The target is an HTH-type transcriptional regulator from Halobacteriales.

Target sequence: MERSAEVYGLNRSYGRLYGILYFQDDPVSLDELTDRSGYAKSTVSTAMKKLERLHLVHRRSVPGEGKKAFFEAEREFWQVIQELLRHEVKREIDIMTRALDEAEQRLEAAEDERAEQDLEKVRHLERMFGRGERLVNVLTGSSVERLTSLLERLRRE

Starting binder sequence: SIEKKLIKFLIKLFSFFEEIFEDMLEEAKKLGKDAEKKVEELKKKFNQLFIELLAIVIKVFKEEE

Structure prediction before any mutation:
């Protein structure tokens, strides 16, 4: 079970370390996290890098501490979701949109019946991915309150 | 389809946050009942947000059939 969860690159140490950070008012040094968690320093260091990539943790510099790394938890989960949508989903949409544009250009140059049928399918997919892109842009640019208002408007139909 | 990929992403994200919340609860128990209550409130708010996000995705793509 834990090996399957490694697809996201998390194990139980990551959630515990995030929890320690979440309940602190100030950024916490790597050494203090190591002491409080009981994990090896290398384990804590790896977890902090992974949680940073997931936008759950932010690295901070503290004046007077030089290059010493400090960490604090992201507490606004909507912001985490927005960043993951922006970096994970939008990239896939961009890749597909470019592929569909290239296919459209090739099919527009052809003149047979199969190319015209395929062109209609490509244009349908372009519309669907464009809709997905606009949705992701709205979600990543909206507050939680605006999200609730958007849902209420959709329900009125 | 893009709709299925987006729903699949949201489901995976939900599972990921549930694991985070369970581990946070273990830490919160060490701090006391106020911290436990805070984690339970965060779980509730996150679950509500997740349901709203799924509803928006489904509605947007169903209306365009």

The complexes described here are computer models, and every binding outcome is a prediction drawn from them, not a measurement.

What does Val57Phe do to the starting binder? It is predicted to diminish binding sharply. Val57, in the binder's second helix, only grazes the target's Leu135, while phenylalanine reaches the target's Leu85, Leu135 and Leu139. Elsewhere, however, binder Phe61 loses target Met128, and binder Glu27 no longer rests against target Arg16. The ring may be too bulky to fit without shifting the binder. The starting design remains the running best.

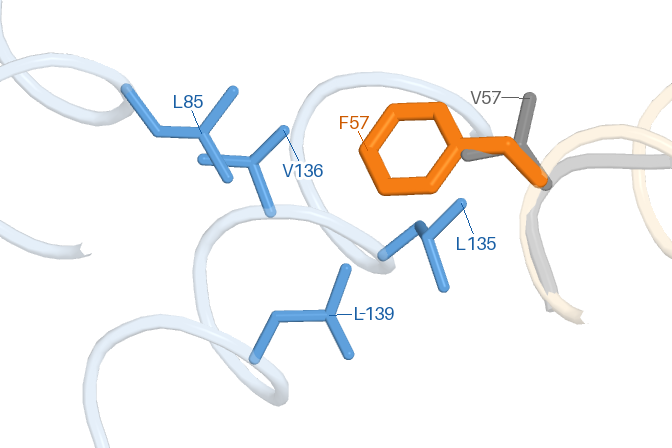
Val57Phe near the target's Leu85, Leu135, Val136 and Leu139, with the old side chain in gray, the new one in orange and target residues in blue. The close-ups each come from a single predicted structure, whose polar contacts are dashed; the text counts only contacts that most of the models share.

How does Asp23Asn, in the first helix, fare? The modelled interaction gets stronger. Both side chains lie against the target's Arg12 and Gly15, but the neutral amide gives up aspartate's salt bridge to Arg12. Binder Glu19 picks up target Asn11, while binder Phe9 loses target Glu88. These contacts do not readily explain the gain, though the salt bridge is evidently dispensable. Asn23 joins the running best.

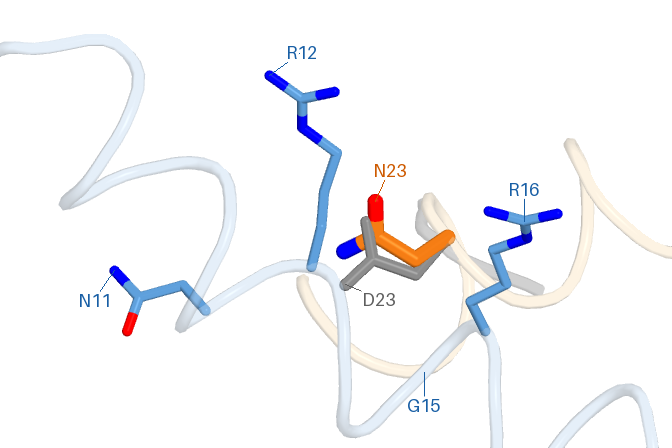
Asp23Asn beside the target's Asn11, Arg12, Gly15 and Arg16.

What comes of reversing a charge in the second helix with Glu41Lys? This is predicted to diminish binding. Neither side chain keeps a consistent contact with the target, and the only shift is that binder Glu19 trades target Asn11 for Leu10. The cause is unclear, but it could involve the binder's overall charge or interactions within its own helices. Glu41 stays.

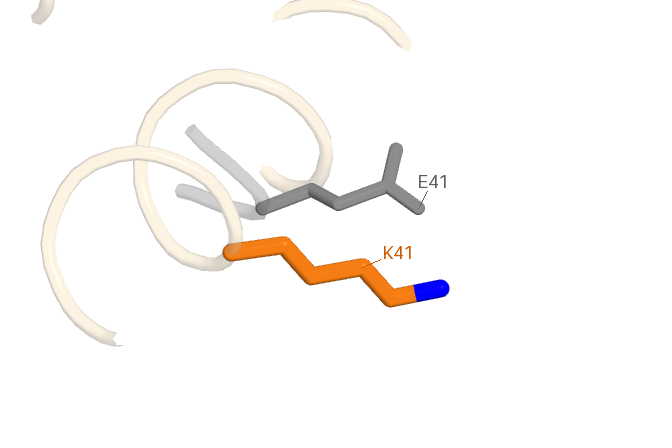
Glu41Lys, with no target residue close enough to be drawn.

What happens with Phe9Tyr/Ile56Leu, one change in each helix? The modelled interaction gets weaker. Tyr9 keeps the target's Leu85 and Val89 but loses Leu84. Leu56 still meets the target's Leu151 and Leu154, and exchanges Leu147 for Leu135. Binder Leu49 also loses target Ile81, although binder Lys59 gains a hydrogen bond to the backbone of target Leu154. These conservative changes may disturb a close hydrophobic fit, but their effects cannot be separated, and both are dropped.

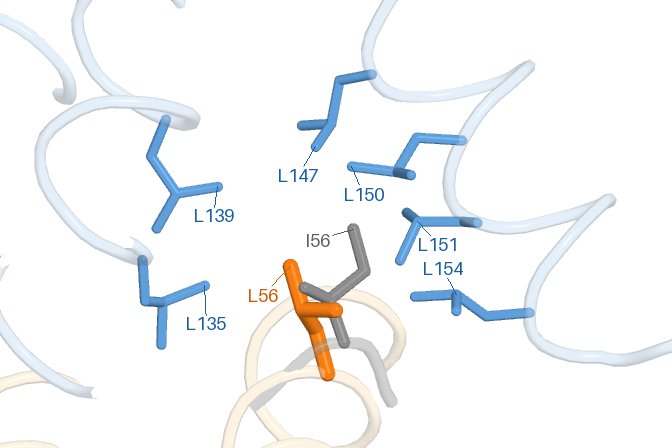
Ile56Leu among the target's Leu135, Leu139, Leu147, Leu150, Leu151 and Leu154.

And Lys59Val, near the end of the second helix? The modelled interaction gets much weaker. Valine touches the target's Leu154, as lysine does. Some contacts appear elsewhere, while binder Ile20 loses target Gly15 and binder Met24 loses target Phe23. The local contact does not account for so large a drop; perhaps a branched, nonpolar side chain suits this spot less than a charged one. Lys59 is retained.

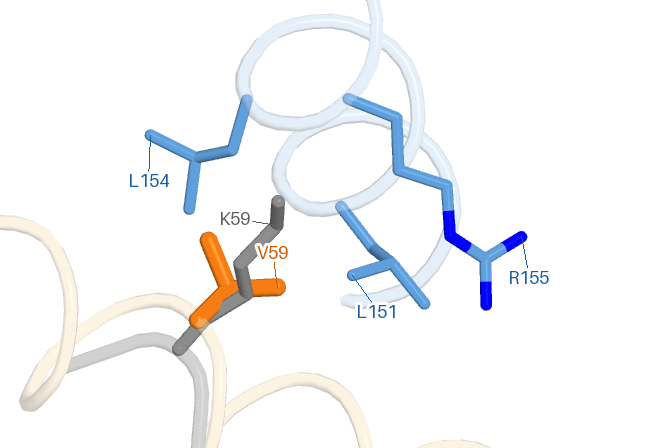
Lys59Val near the target's Leu151, Leu154 and Arg155.

Where does Phe21Ile/Val39Met lead? It is predicted to diminish binding severely, and the model cannot place the binder reliably. In the running best, Phe21 rests on the target's Phe77 and Val39 on the target's Phe23. Removing an aromatic partner or lengthening a compact side chain could each spoil the fit, but there are no dependable new contacts to examine. Neither change is kept.

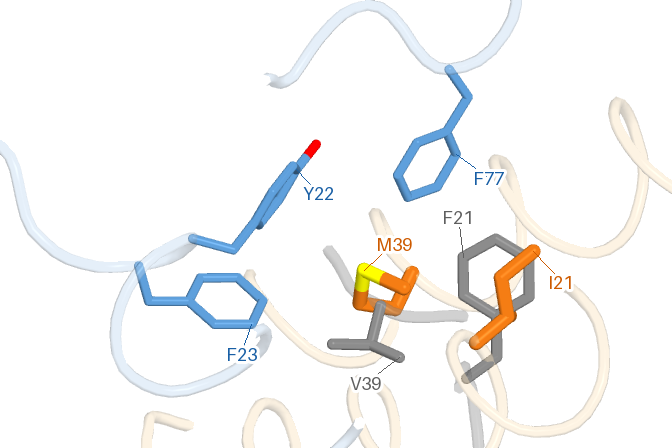
Phe21Ile/Val39Met with the target's Tyr22, Phe23 and Phe77.

What is the effect of Ile20Phe/Leu31Lys/Glu52Leu? Together they are predicted to boost binding. Ile20 touches the target's Tyr14 and Gly15, and phenylalanine extends this to the target's Tyr18 and Leu56, plausibly because a broad ring covers more of that aromatic and hydrophobic patch. Lys31 preserves leucine's contact with target Phe23, though it brings a positive charge near target Arg36.

In the second helix, Leu52 gives up glutamate's hydrogen bond to target Thr148, keeps target Leu151 and adds target Leu147. Nearby, binder Leu49 gains target Val144 and binder Ile56 gains target Leu139, while a few first-helix contacts are lost. Wider hydrophobic coverage is a likely explanation, though no single change can take the credit. All three enter the running best.

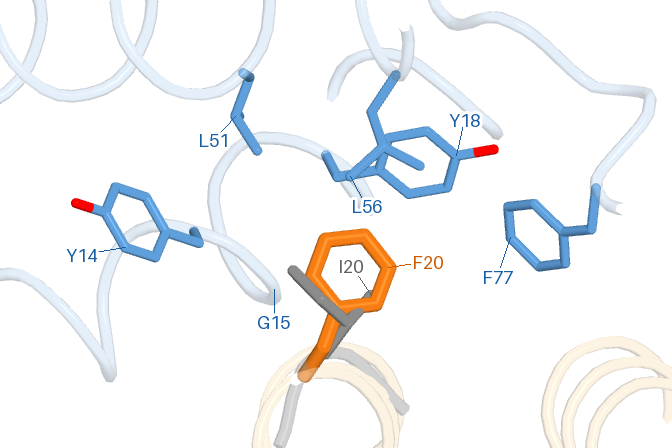
Ile20Phe with the target's Tyr14, Gly15, Tyr18, Leu51, Leu56 and Phe77.

How does the binder respond to Lys59Asp? Predicted binding is essentially unchanged. Lysine touches the target's Leu154 and hydrogen-bonds to its backbone. Aspartate loses that bond, but touches both Leu151 and Leu154 and forms a salt bridge with the target's Arg155. The exchange may simply balance out, and the position appears to accept either charge more readily than valine. The running best keeps Lys59.

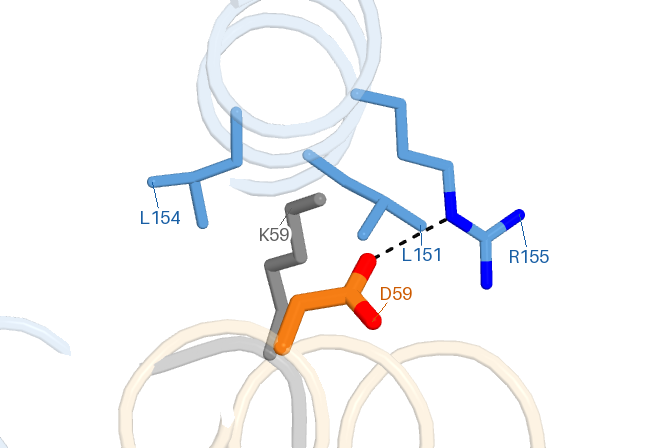
Lys59Asp beside the target's Leu151, Leu154 and Arg155.

What does Phe16Trp bring to the first helix? The modelled interaction stays about as strong. Both rings lie against the target's Tyr14, Leu54 and Leu56, so tryptophan seems to be accommodated without finding a new partner. At the other end of the interface, binder Lys59 and Val60 lose hydrogen bonds involving target Leu154 and Arg131, respectively, at no clear net cost. Phe16 remains.

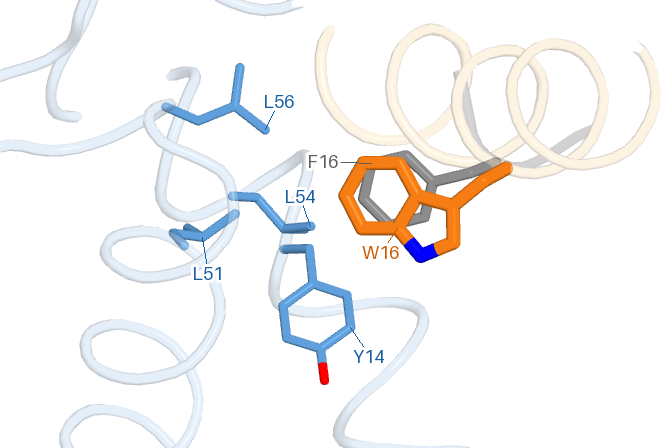
Phe16Trp with the target's Tyr14, Leu51, Leu54 and Leu56.

What follows from Ala28Trp/Val39Ile? The pair is predicted to diminish binding greatly. Both original residues touch the target's Phe23, as do their replacements. Trp28 also reaches the target's Gly19 and Ile20 and hydrogen-bonds to the backbone of Arg16. Yet binder Asn23 loses target Gly15, and binder Met24 and Glu27 lose target Gly19. The added bulk may lift the first helix off this glycine-lined surface, although neither change is tested alone. Both are discarded.

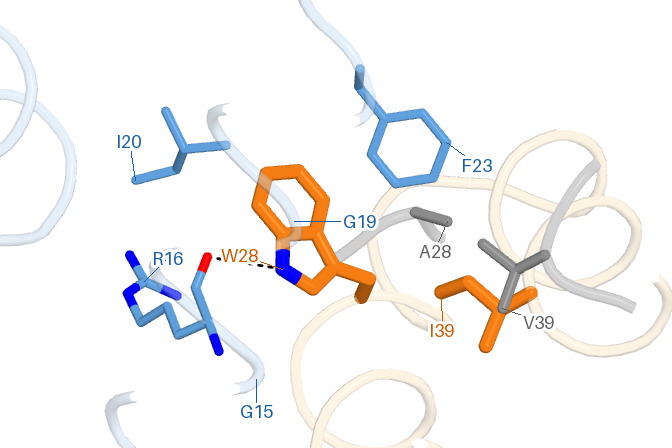
Ala28Trp/Val39Ile near the target's Gly15, Arg16, Gly19, Ile20 and Phe23.

How do Phe20Tyr/Lys38Ile/Glu64Asn work out together? The modelled interaction gets far weaker. Tyr20 retains phenylalanine's partners and adds the target's Leu51. Ile38 meets the target's Tyr22 and Phe23 just as lysine does, while Asn64 keeps only a faint version of glutamate's contact with target Arg131. The hydrogen bonds from binder Lys59 and Val60 disappear, but that also happens with Phe16Trp at little cost. Burying tyrosine's hydroxyl among leucines could be unfavorable, though the contacts identify no culprit. The running best stands.

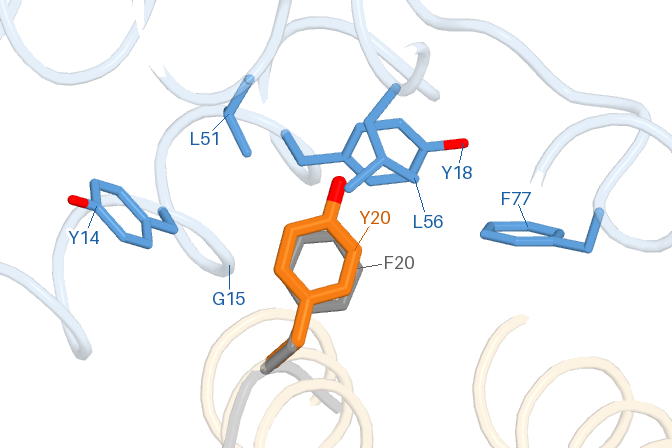
Phe20Tyr with the target's Tyr14, Gly15, Tyr18, Leu51, Leu56 and Phe77.

What about Ala35Val, early in the second helix? It is predicted to diminish binding markedly. Alanine and valine both touch the target's Phe23, and no other contact changes, so the contacts offer no explanation. Valine's branching may crowd the space beside that ring, or its lower helix propensity may unsettle the binder. Ala35 is kept.

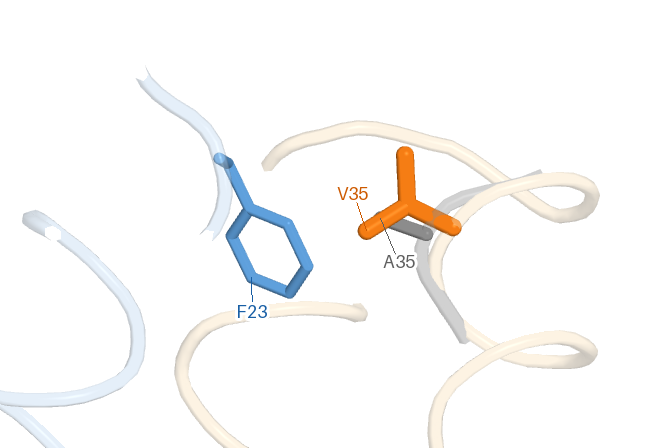
Ala35Val next to the target's Phe23.

What results from Phe9Trp/Leu13Lys, a turn apart on the first helix? The modelled interaction gets stronger. Trp9 keeps phenylalanine's contacts with the target's Leu84, Leu85, Glu88 and Val89, and adds a hydrogen bond to Glu88, which its ring NH can donate. Lys13 trades leucine's contact with target Ile81 for a salt bridge to the same Glu88. Binder Phe17 gains target Leu84, while binder Val60 loses target Leu135 and its hydrogen bond with Arg131. The pair probably helps by satisfying an acid at the edge of a hydrophobic patch, though each one's share is unknown. Both become part of the running best.

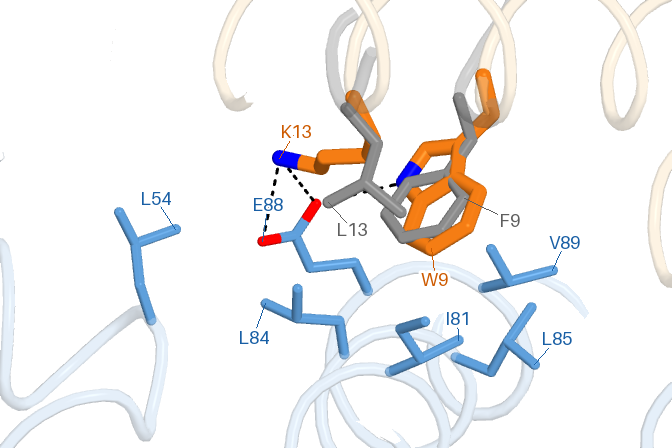
Phe9Trp/Leu13Lys with the target's Leu54, Ile81, Leu84, Leu85, Glu88 and Val89.

How does Leu6Glu/Asn23His/Glu64Trp compare? It is predicted to diminish binding steeply. Glu6 still touches the target's Val89, but replaces a hydrophobic side chain with a negative charge close to target Glu92. His23 has the same partners as asparagine, the target's Arg12 and Gly15. Trp64 adds target Met128 while giving up the salt bridge to target Arg131. Repulsion at position 6 is a plausible cause, but the other changes may contribute. None is adopted.

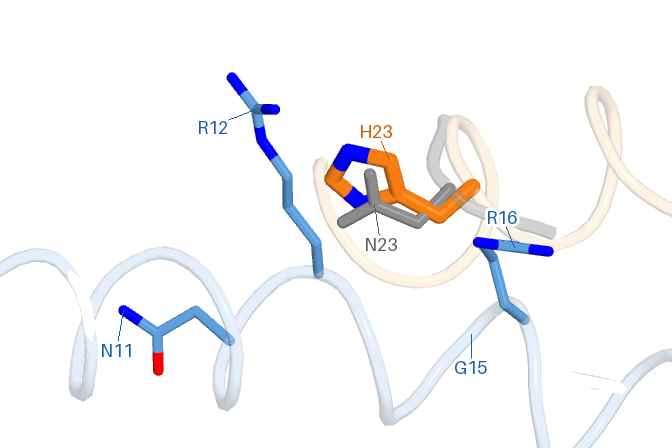
Asn23His beside the target's Asn11, Arg12, Gly15 and Arg16.

What does Ile2Phe/Ala55Ser/Glu64Met do? Predicted binding holds about level. Phe2 keeps isoleucine's contacts with the target's Ile93, Met128 and Phe129 and adds Gly132. Ser55 touches target Leu151 as alanine does, and Met64 stays against target Arg131 without the salt bridge. That bridge therefore seems nonessential, although gains and losses could be cancelling. The running best is left as it is.

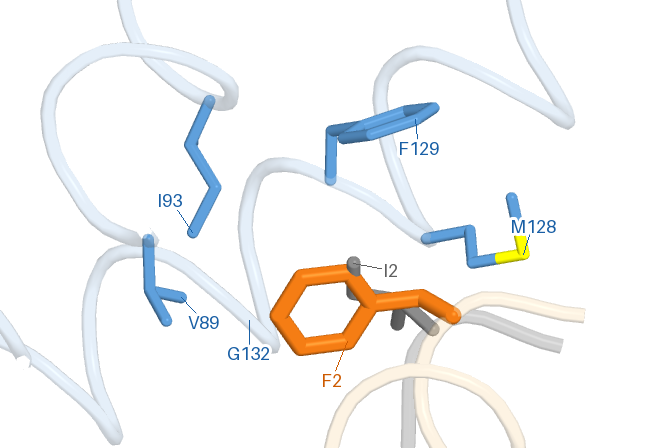
Ile2Phe with the target's Val89, Ile93, Met128, Phe129 and Gly132.

What happens under Phe21Lys/Leu42Phe/Leu52Thr? The modelled interaction gets considerably weaker. Lys21 abandons the target's Phe77 and finds no lasting partner. Phe42 keeps target Phe77 but loses Tyr22, and the shorter Thr52 keeps target Leu151 but loses Leu147. Binder Met24 and Lys38 also lose target Gly19 and Tyr22, respectively, and binder Phe46 moves from target Ile81 to Phe77. Thinner hydrophobic coverage is a likely cause. As with Phe21Ile, losing the ring at 21 accompanies a large drop, but neither round isolates it. These changes are set aside.

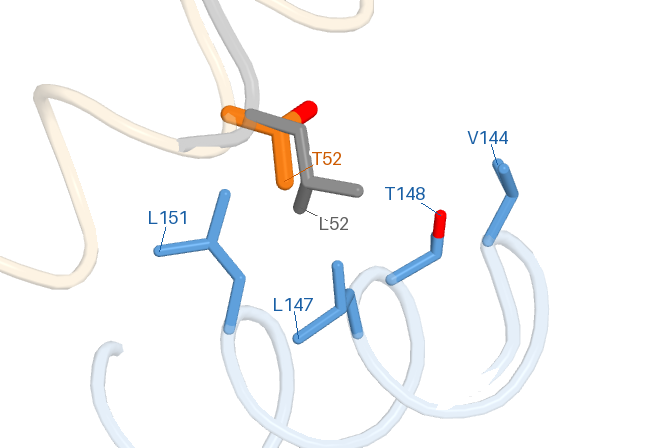
Leu52Thr near the target's Val144, Leu147, Thr148 and Leu151.

The best design overall carries Phe9Trp/Leu13Lys/Ile20Phe/Asp23Asn/Leu31Lys/Glu52Leu. It is predicted to bind far more strongly than the starting design, with a confidently modelled interface.

Final binder sequence: SIEKKLIKWLIKKFSFFEEFFENMLEEAKKKGKDAEKKVEELKKKFNQLFILLLAIVIKVFKEEE

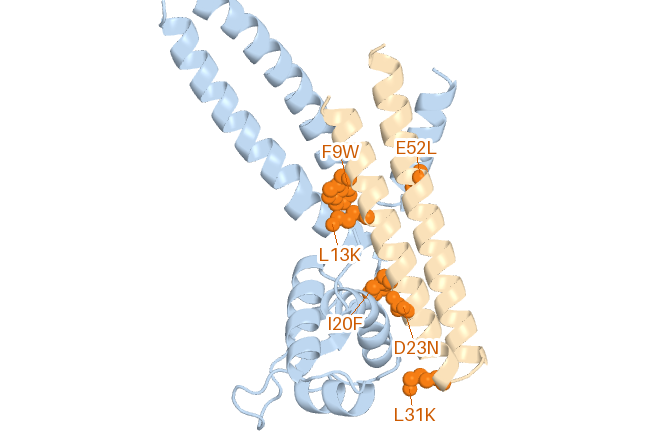
The whole final complex, with the target in pale blue, the binder in pale orange and the side chains that differ from the start as orange spheres.

For this target, the predictions favor a broad hydrophobic face spread over both binder helices. On the first, Ile2 and Leu6 cover the target's Ile93 and Val89, and aromatic rings at 16, 17, 20 and 21 meet the target's Tyr14, Tyr18, Leu54, Leu56 and Phe77. On the second, Leu42 and Phe46 meet the target's Tyr22, Phe77 and Ile81, while aliphatic residues at 49, 52, 53 and 56 cover the target's Trp78, Leu139, Leu147 and Leu151. Among polar features, the models favor Trp9 and Lys13 together at the target's Glu88, neutral asparagine at 23, and a charged residue of either sign at 59.

The predictions also favor compact side chains at binder positions 35 and 57, and probably at 28 and 39, which share the target's Phe23 with 35. They argue against valine at 59 and lysine at 41 and, less certainly because these changes come in groups, against losing the ring at 21, a hydroxyl at 20 or an acid at 6. Extra contacts and salt bridges are no guarantee of stronger predicted binding, especially when a larger side chain displaces its neighbors.